# Designing a nanobody against a Devosia VOC family protein

The site on this VOC family protein from Devosia posed a problem of mixed chemistry. Its strands presented leucine, valine, phenylalanine and methionine among polar and charged residues, so a binder had to cover greasy side chains without stranding their neighbours away from water.

Target sequence: MKLNHANLAVVDVGATIAFFERFLGFTVLANRNDAFAVLDDGHGFVFNLMVPAKGEVVAYSRNFHLGFFVADEAAVRDKHAELTDAGVETGDVQFHKRGPTGSVGFYCMTPGGFLIEVAANL

Starting nanobody (VHH): QVQLVETGGGLVQAGGSLRLSCAASGNISSFDFLGWFRQAPGKQRELVAAINKDGRETYADSVKGRFTISRDNTKGSVYLQMNSLKPEDTAVYYCAAGELIDLGDFQLYWGRGTQVTVSS

Backbone model:
């Protein structure tokens, strides 16, 4: 059994699509007027984005995030610079004592109203 | 039920070209997604190229500038022109078509695949 898809109601479907395409390498498989979209990470993970139900407010738990592991610290810092240079609200690159070698990463707010984490094991 | 049949695979020398074709049953202009995936032995299937309903084309970084996706709605066909082939392009290539079915349901249909082998 493998986790292979997720479905989120998001604040701004169109902006979230553009963010995932531009910075995270996702491909749009379908888009119904920026109200419902199906994205693929290029490797078979399917990520669906939808407008909230009428009257529903989109609010995530403060610690909710999607994580992306990248190859190494240089890749983390390169992505951080790319996002910062594009004007994206991006947290500082930080080191954590996670696992036997530690990790390095940062959090970034998406237009969907949820965080992503970009990290690498050291 | 949608059926997809790939043709045009084969053995080719590095630097060569191949054109893959995918014949689809039904009206391909109605699909939200038409694309090509590939899978090399022991690797995950990966997206190679896609074309959406609006004609927007997307390519994996590893094939940009070398591969071109196209469609012919009249013939019900999707094509992948592969130029400047490298041994690393060796894989089974799958045609895929996807459509939104009501209320957030997305159905993806797959062909059986065609082998592409690039010799050095």

All structures and outcomes here came from computational prediction and assessment of the interface, not from measurement. Numbering runs sequentially along each chain rather than following an antibody scheme, and replacements always refer to the binder.

At the start, the binder's CDR1 lay against target L29 and A30, CDR2 against E21 and T27, and CDR3 against L29, A30, R32, F36 and V38. The binder's framework residue L47 packed on target T27 and made a backbone hydrogen bond with G42.

1. The first design changed F to Y at positions 33 and 106, L to W at 100 and G to Y at 104. Computed binding fell sharply, and the starting design stayed. Binder F33, L100 and F106 had covered the target patch around L29, F36 and V38, but the variant could not be placed reliably. Added bulk or buried hydroxyls may have been responsible, though no single replacement could be blamed.

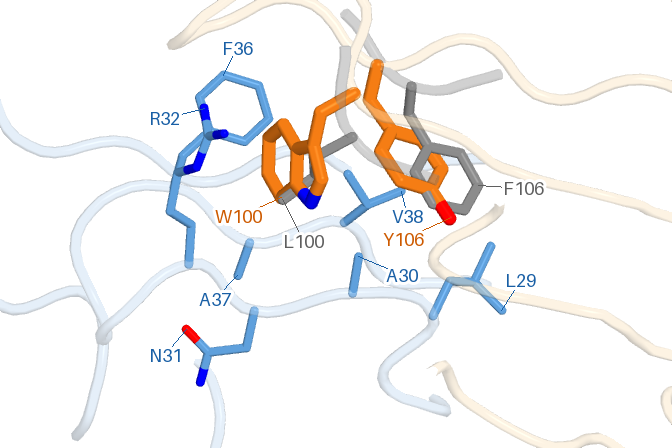
L to W at 100 and F to Y at 106 near target L29, A30, R32, F36 and V38, with old side chains gray, new ones orange and target residues blue. Each close-up shows one of several predicted models, with close polar atoms joined by dashes; a bond that most other predictions lack is treated as absent in the text.

2. Replacing L with I at position 100, in CDR3, raised computed binding and gave a new best design so far. Isoleucine kept leucine's contacts with target A30, R32 and F36 and also reached V38, suggesting that branching nearer the backbone suited this patch. Elsewhere, binder F37 and Q44 met target D40 and H43, and the backbone of binder G104 hydrogen-bonded to target N7, while binder F106 left A30.

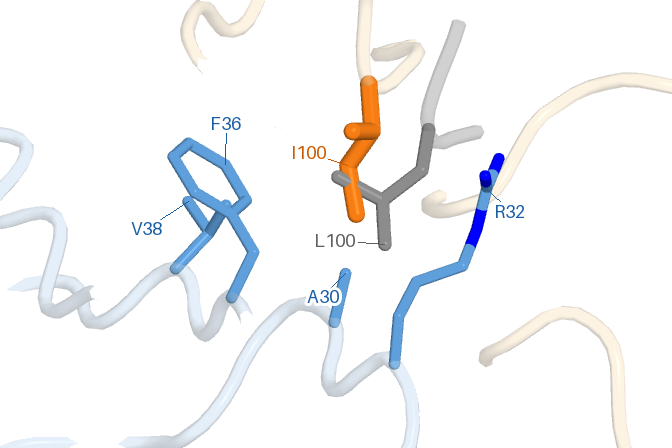
L to I at 100, with target A30, R32, F36 and V38.

3. D to E at position 32 and N to L at 52 together scored above the best design so far, and both were kept. Binder D32 had by then formed a salt bridge with target R32; the longer glutamate preserved it and also lay against A30. In CDR2, asparagine had only grazed target L29, whereas leucine packed against V28 and L29. Either gain in nonpolar contact could have helped.

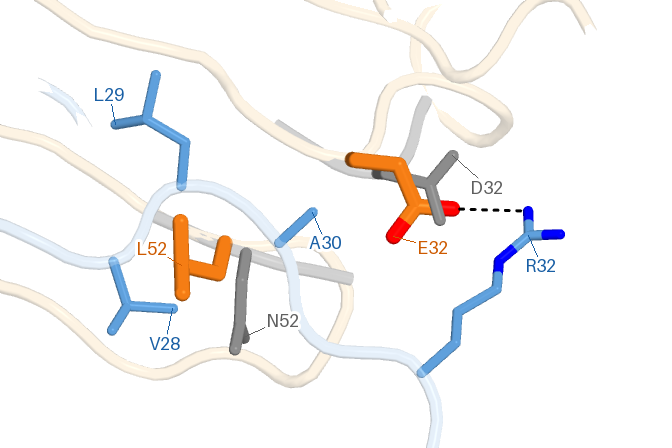
D to E at 32 and N to L at 52, with target V28, L29, A30 and R32.

4. F to M at position 33, in CDR1, was expected to hurt and was dropped. Both side chains rested on target L29, and the variant even lost a like-charge approach between binder K53 and target R32. The contacts did not explain the decline, though a rigid ring may have covered the leucine better than a flexible chain.

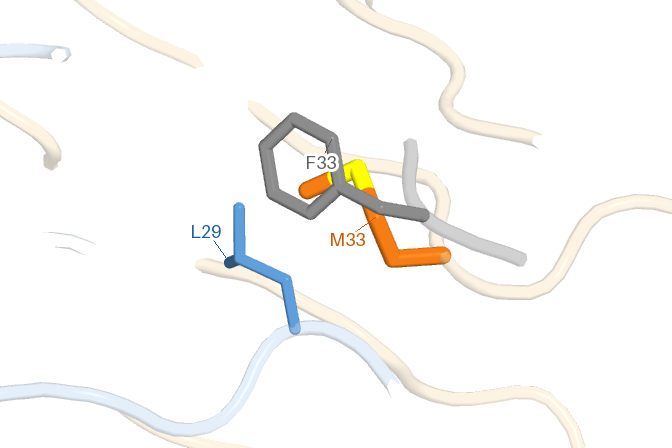
F to M at 33, with target L29.

5. With L to P at position 103, computed binding was essentially unchanged, and leucine stayed. Neither residue made a lasting contact with the target, so this CDR3 position seemed to have little at stake in that pose.

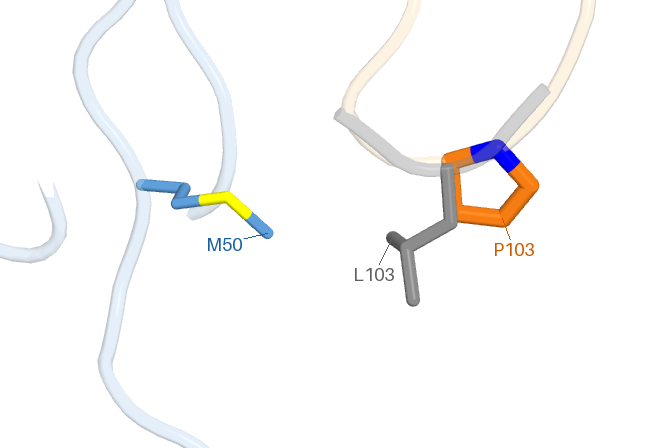
L to P at 103, with target M50.

6. The next design combined T to H at position 58 with G to P at 104. Computed binding went up, and both were carried forward. Histidine kept threonine's packing on target T27 and added a hydrogen bond to it. Proline, which has no backbone NH, gave up glycine's hydrogen bond to target N7 but packed against F36 and M50. It may also have stiffened CDR3, although neither replacement was tested alone.

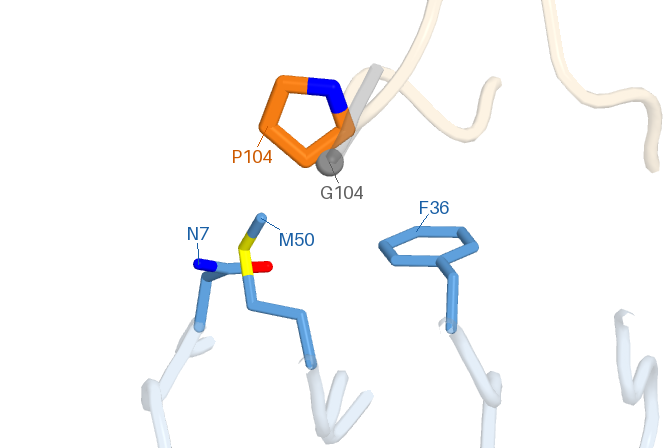
G to P at 104, with target N7, F36 and M50.

7. E to W at position 32, I to D at 100, L to W at 103 and P to L at 104 scored far below the best design so far and were discarded. No dependable pose emerged. The acid that had paired with target R32 was gone, and all three altered CDR3 residues had been touching target F36. Placing a charge beside that ring was one plausible cost among several.

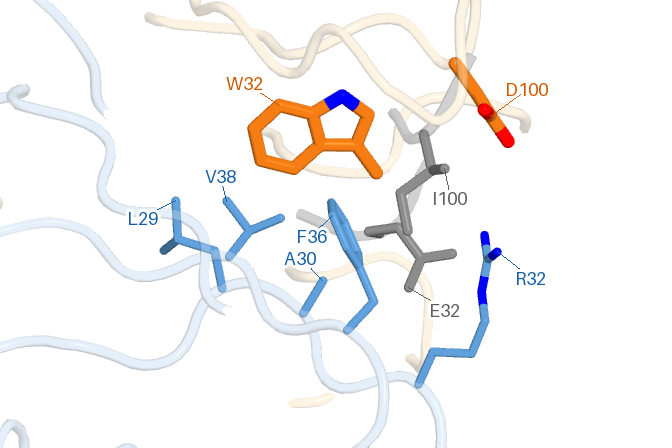
E to W at 32 and I to D at 100, with target L29, A30, R32, F36 and V38.

8. This design changed H to F at position 58, L to N at 103, P to S at 104 and F to M at 106. Computed binding dropped steeply, so none was kept. Binder N103 and S104 hydrogen-bonded to target R32 and N7, but their predecessors' packing on F36 and M50 disappeared. Binder F58 could not hydrogen-bond to target T27, and binder M106 kept V38 while losing L29 and V46. The new polar contacts apparently did not repay these losses.

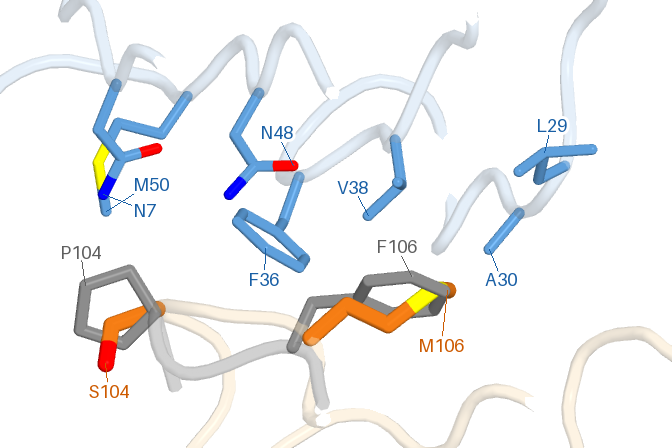
F to M at 106 and P to S at 104, with target N7, L29, F36, V38 and M50.

9. E to D at position 32 with F to W at 106 was expected to hurt, and the pair was set aside. Aspartate retained the contacts with target A30 and R32, while tryptophan kept L29 and V38 and traded V46 for A30. Binder I100 gained target A30, but framework F37 lost D40 and G44, perhaps because the larger ring shifted the binder.

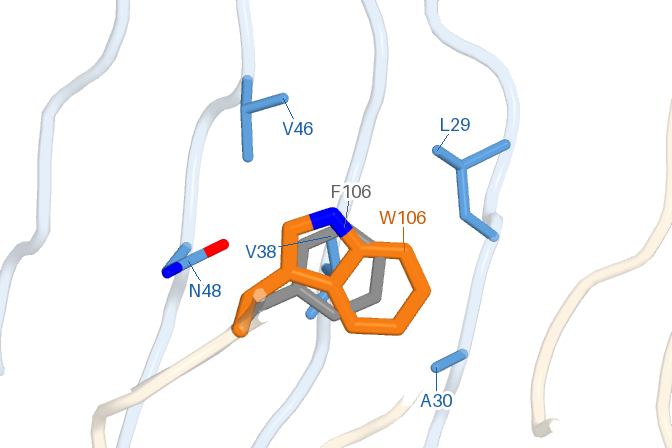
F to W at 106, with target L29, A30, V38 and V46.

10. L to M at position 34, D to A at 102, L to P at 103 and F to I at 106 raised computed binding, and all joined the best design so far. Positions 34 and 102 made no consistent target contact before or after, and proline at 103 rested on target F36 as leucine had. Isoleucine at 106 kept target V38 and exchanged L29 and V46 for F36. Binder L52 lost target V28 and P104 lost F36, so the gain was not simply more contact, and its source remained unresolved.

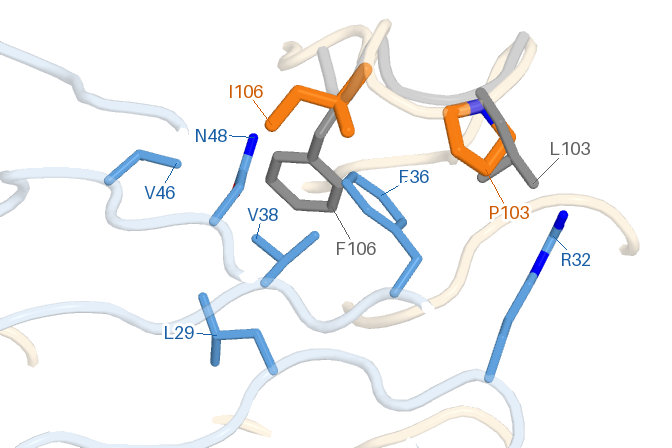
F to I at 106 and L to P at 103, with target L29, F36, V38 and V46.

11. After F to K at position 33 and P to T at 103, computed binding went down heavily, and both were rejected. The old residues had covered target L29 and F36; the variant had no trustworthy pose. A charged and a polar side chain were probably poor partners for those greasy surfaces.

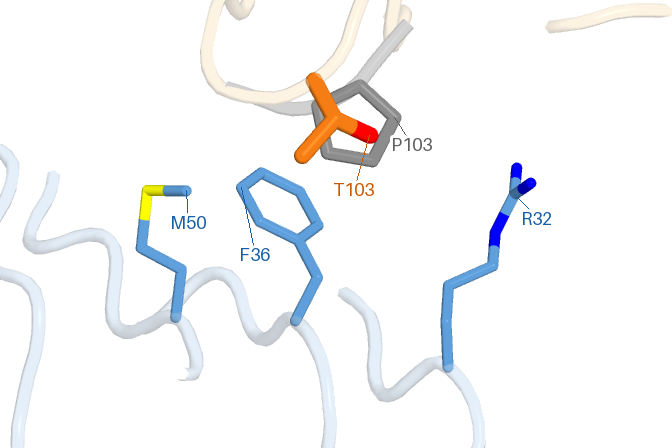
P to T at 103, with target R32, F36 and M50.

12. F to M at position 33, paired with H to S at 58, scored far below the best design so far, which stood. Rings that had lain on target L29 and T27 were removed, and the binder's position became uncertain. Methionine had already been unfavorable in design 4, and the small serine may have compounded that.

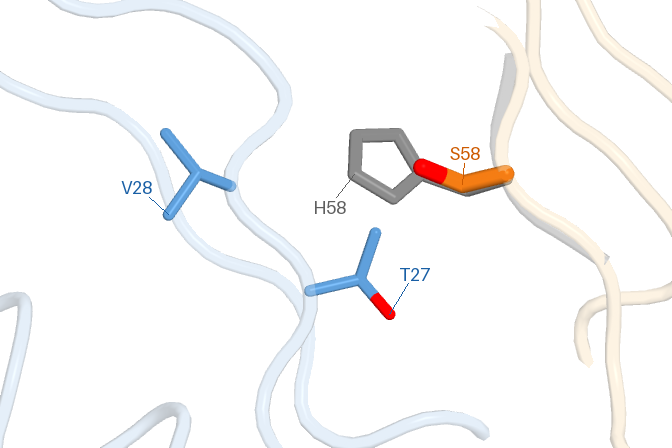
H to S at 58, with the variant laid onto the earlier design's pose beside target T27 and V28.

13. L to P at position 52 and H to G at 58 lowered computed binding and were not kept. Packing on target L29 and T27, respectively, dwindled to glancing contact. Binder R56 gained a salt bridge with target E21 and binder P104 met N7, but these seemingly could not offset the thinner CDR2 surface.

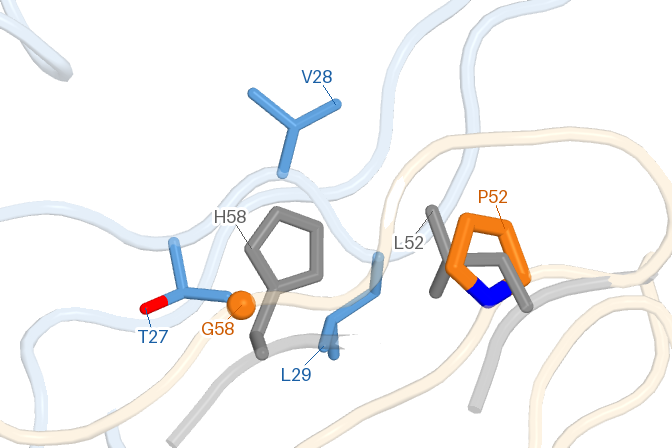
H to G at 58 and L to P at 52, with target T27, V28 and L29.

14. I to T at position 106 was expected to hurt, so isoleucine remained. Threonine still touched target F36 but lost V38, although binder I100 picked up V38 and binder L108 reached V46. Because both side chains are β-branched, the comparison pointed to the value of isoleucine's greater length and nonpolar character.

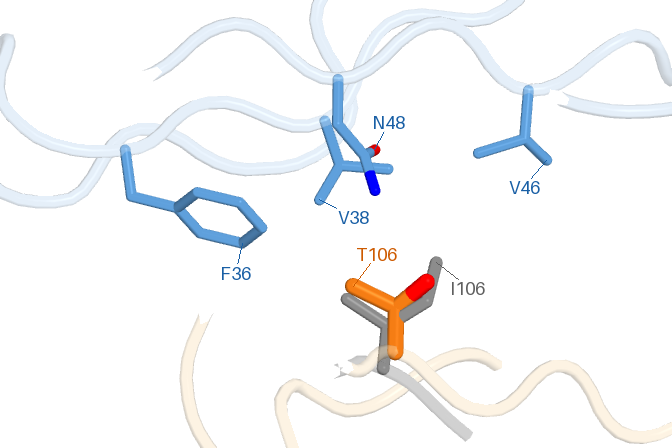
I to T at 106, with target F36, V38, V46 and N48.

15. F to W at position 33, A to M at 50, P to V at 104 and L to A at 108 sent computed binding far down, and none was retained. Binder F33 and P104 had packed on target L29 and M50, while binder A50 and L108 had only brushed L29 and V46. Crowding around target L29 was conceivable, but there was no reliable pose in which to check.

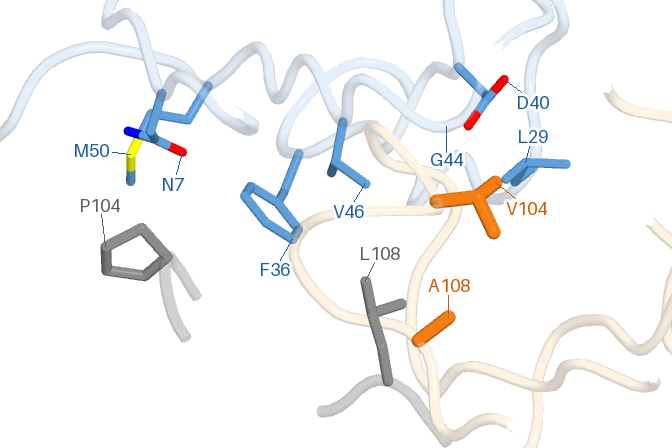
P to V at 104 and L to A at 108, with the variant laid onto the earlier design's pose near target F36, V46 and M50.

16. F to L at position 31, F to M at 33, R to K at 56 and I to P at 101 scored far below the best design so far and were dropped. The variant had no convincing pose. Of the original residues, only F33 had steadily touched the target, at L29. Its loss probably contributed, as in design 4, while the others might have altered loop shape.

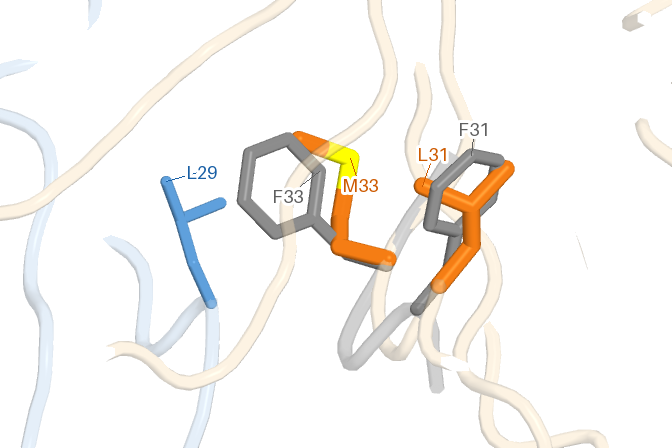
F to M at 33 and F to L at 31, with target L29.

Design 10 was the best overall, with a confidently predicted interface and computed binding far above the start. It carried E32, M34, L52, H58, I100, A102, P103, P104 and I106.

Final sequence: QVQLVETGGGLVQAGGSLRLSCAASGNISSFEFMGWFRQAPGKQRELVAAILKDGREHYADSVKGRFTISRDNTKGSVYLQMNSLKPEDTAVYYCAAGEIIAPPDIQLYWGRGTQVTVSS

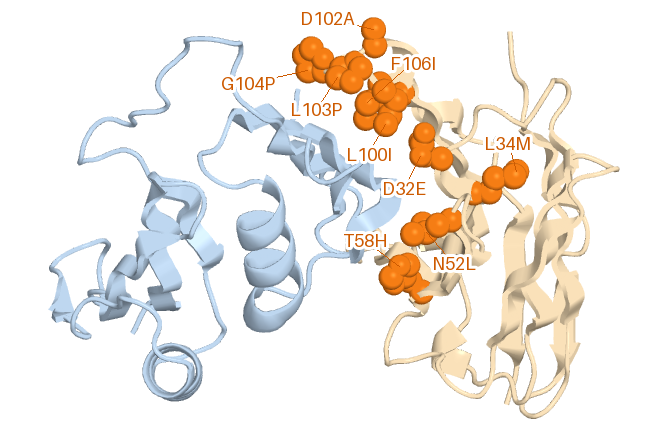
The final complex, with the target pale blue, the binder pale orange and side chains that differ from the start as orange spheres.

The predictions favored compact, nonpolar CDR3 side chains around target F36, V38 and M50: isoleucine at 100 and 106, and proline at 103 and 104. Target L29 was best served by binder F33 and L52, target R32 by an acid at binder position 32, and target T27 by binder H58. Framework F37, Q44, R45 and L47 completed the interface along target D40 and the G42–G44 loop. Single replacements gave the firmest support for I100, F33 and I106; the other preferences rested on combinations. The predictions argued against replacing F33, trimming positions 52 and 58 to very small residues, and putting tryptophan or polar side chains on the hydrophobic patch.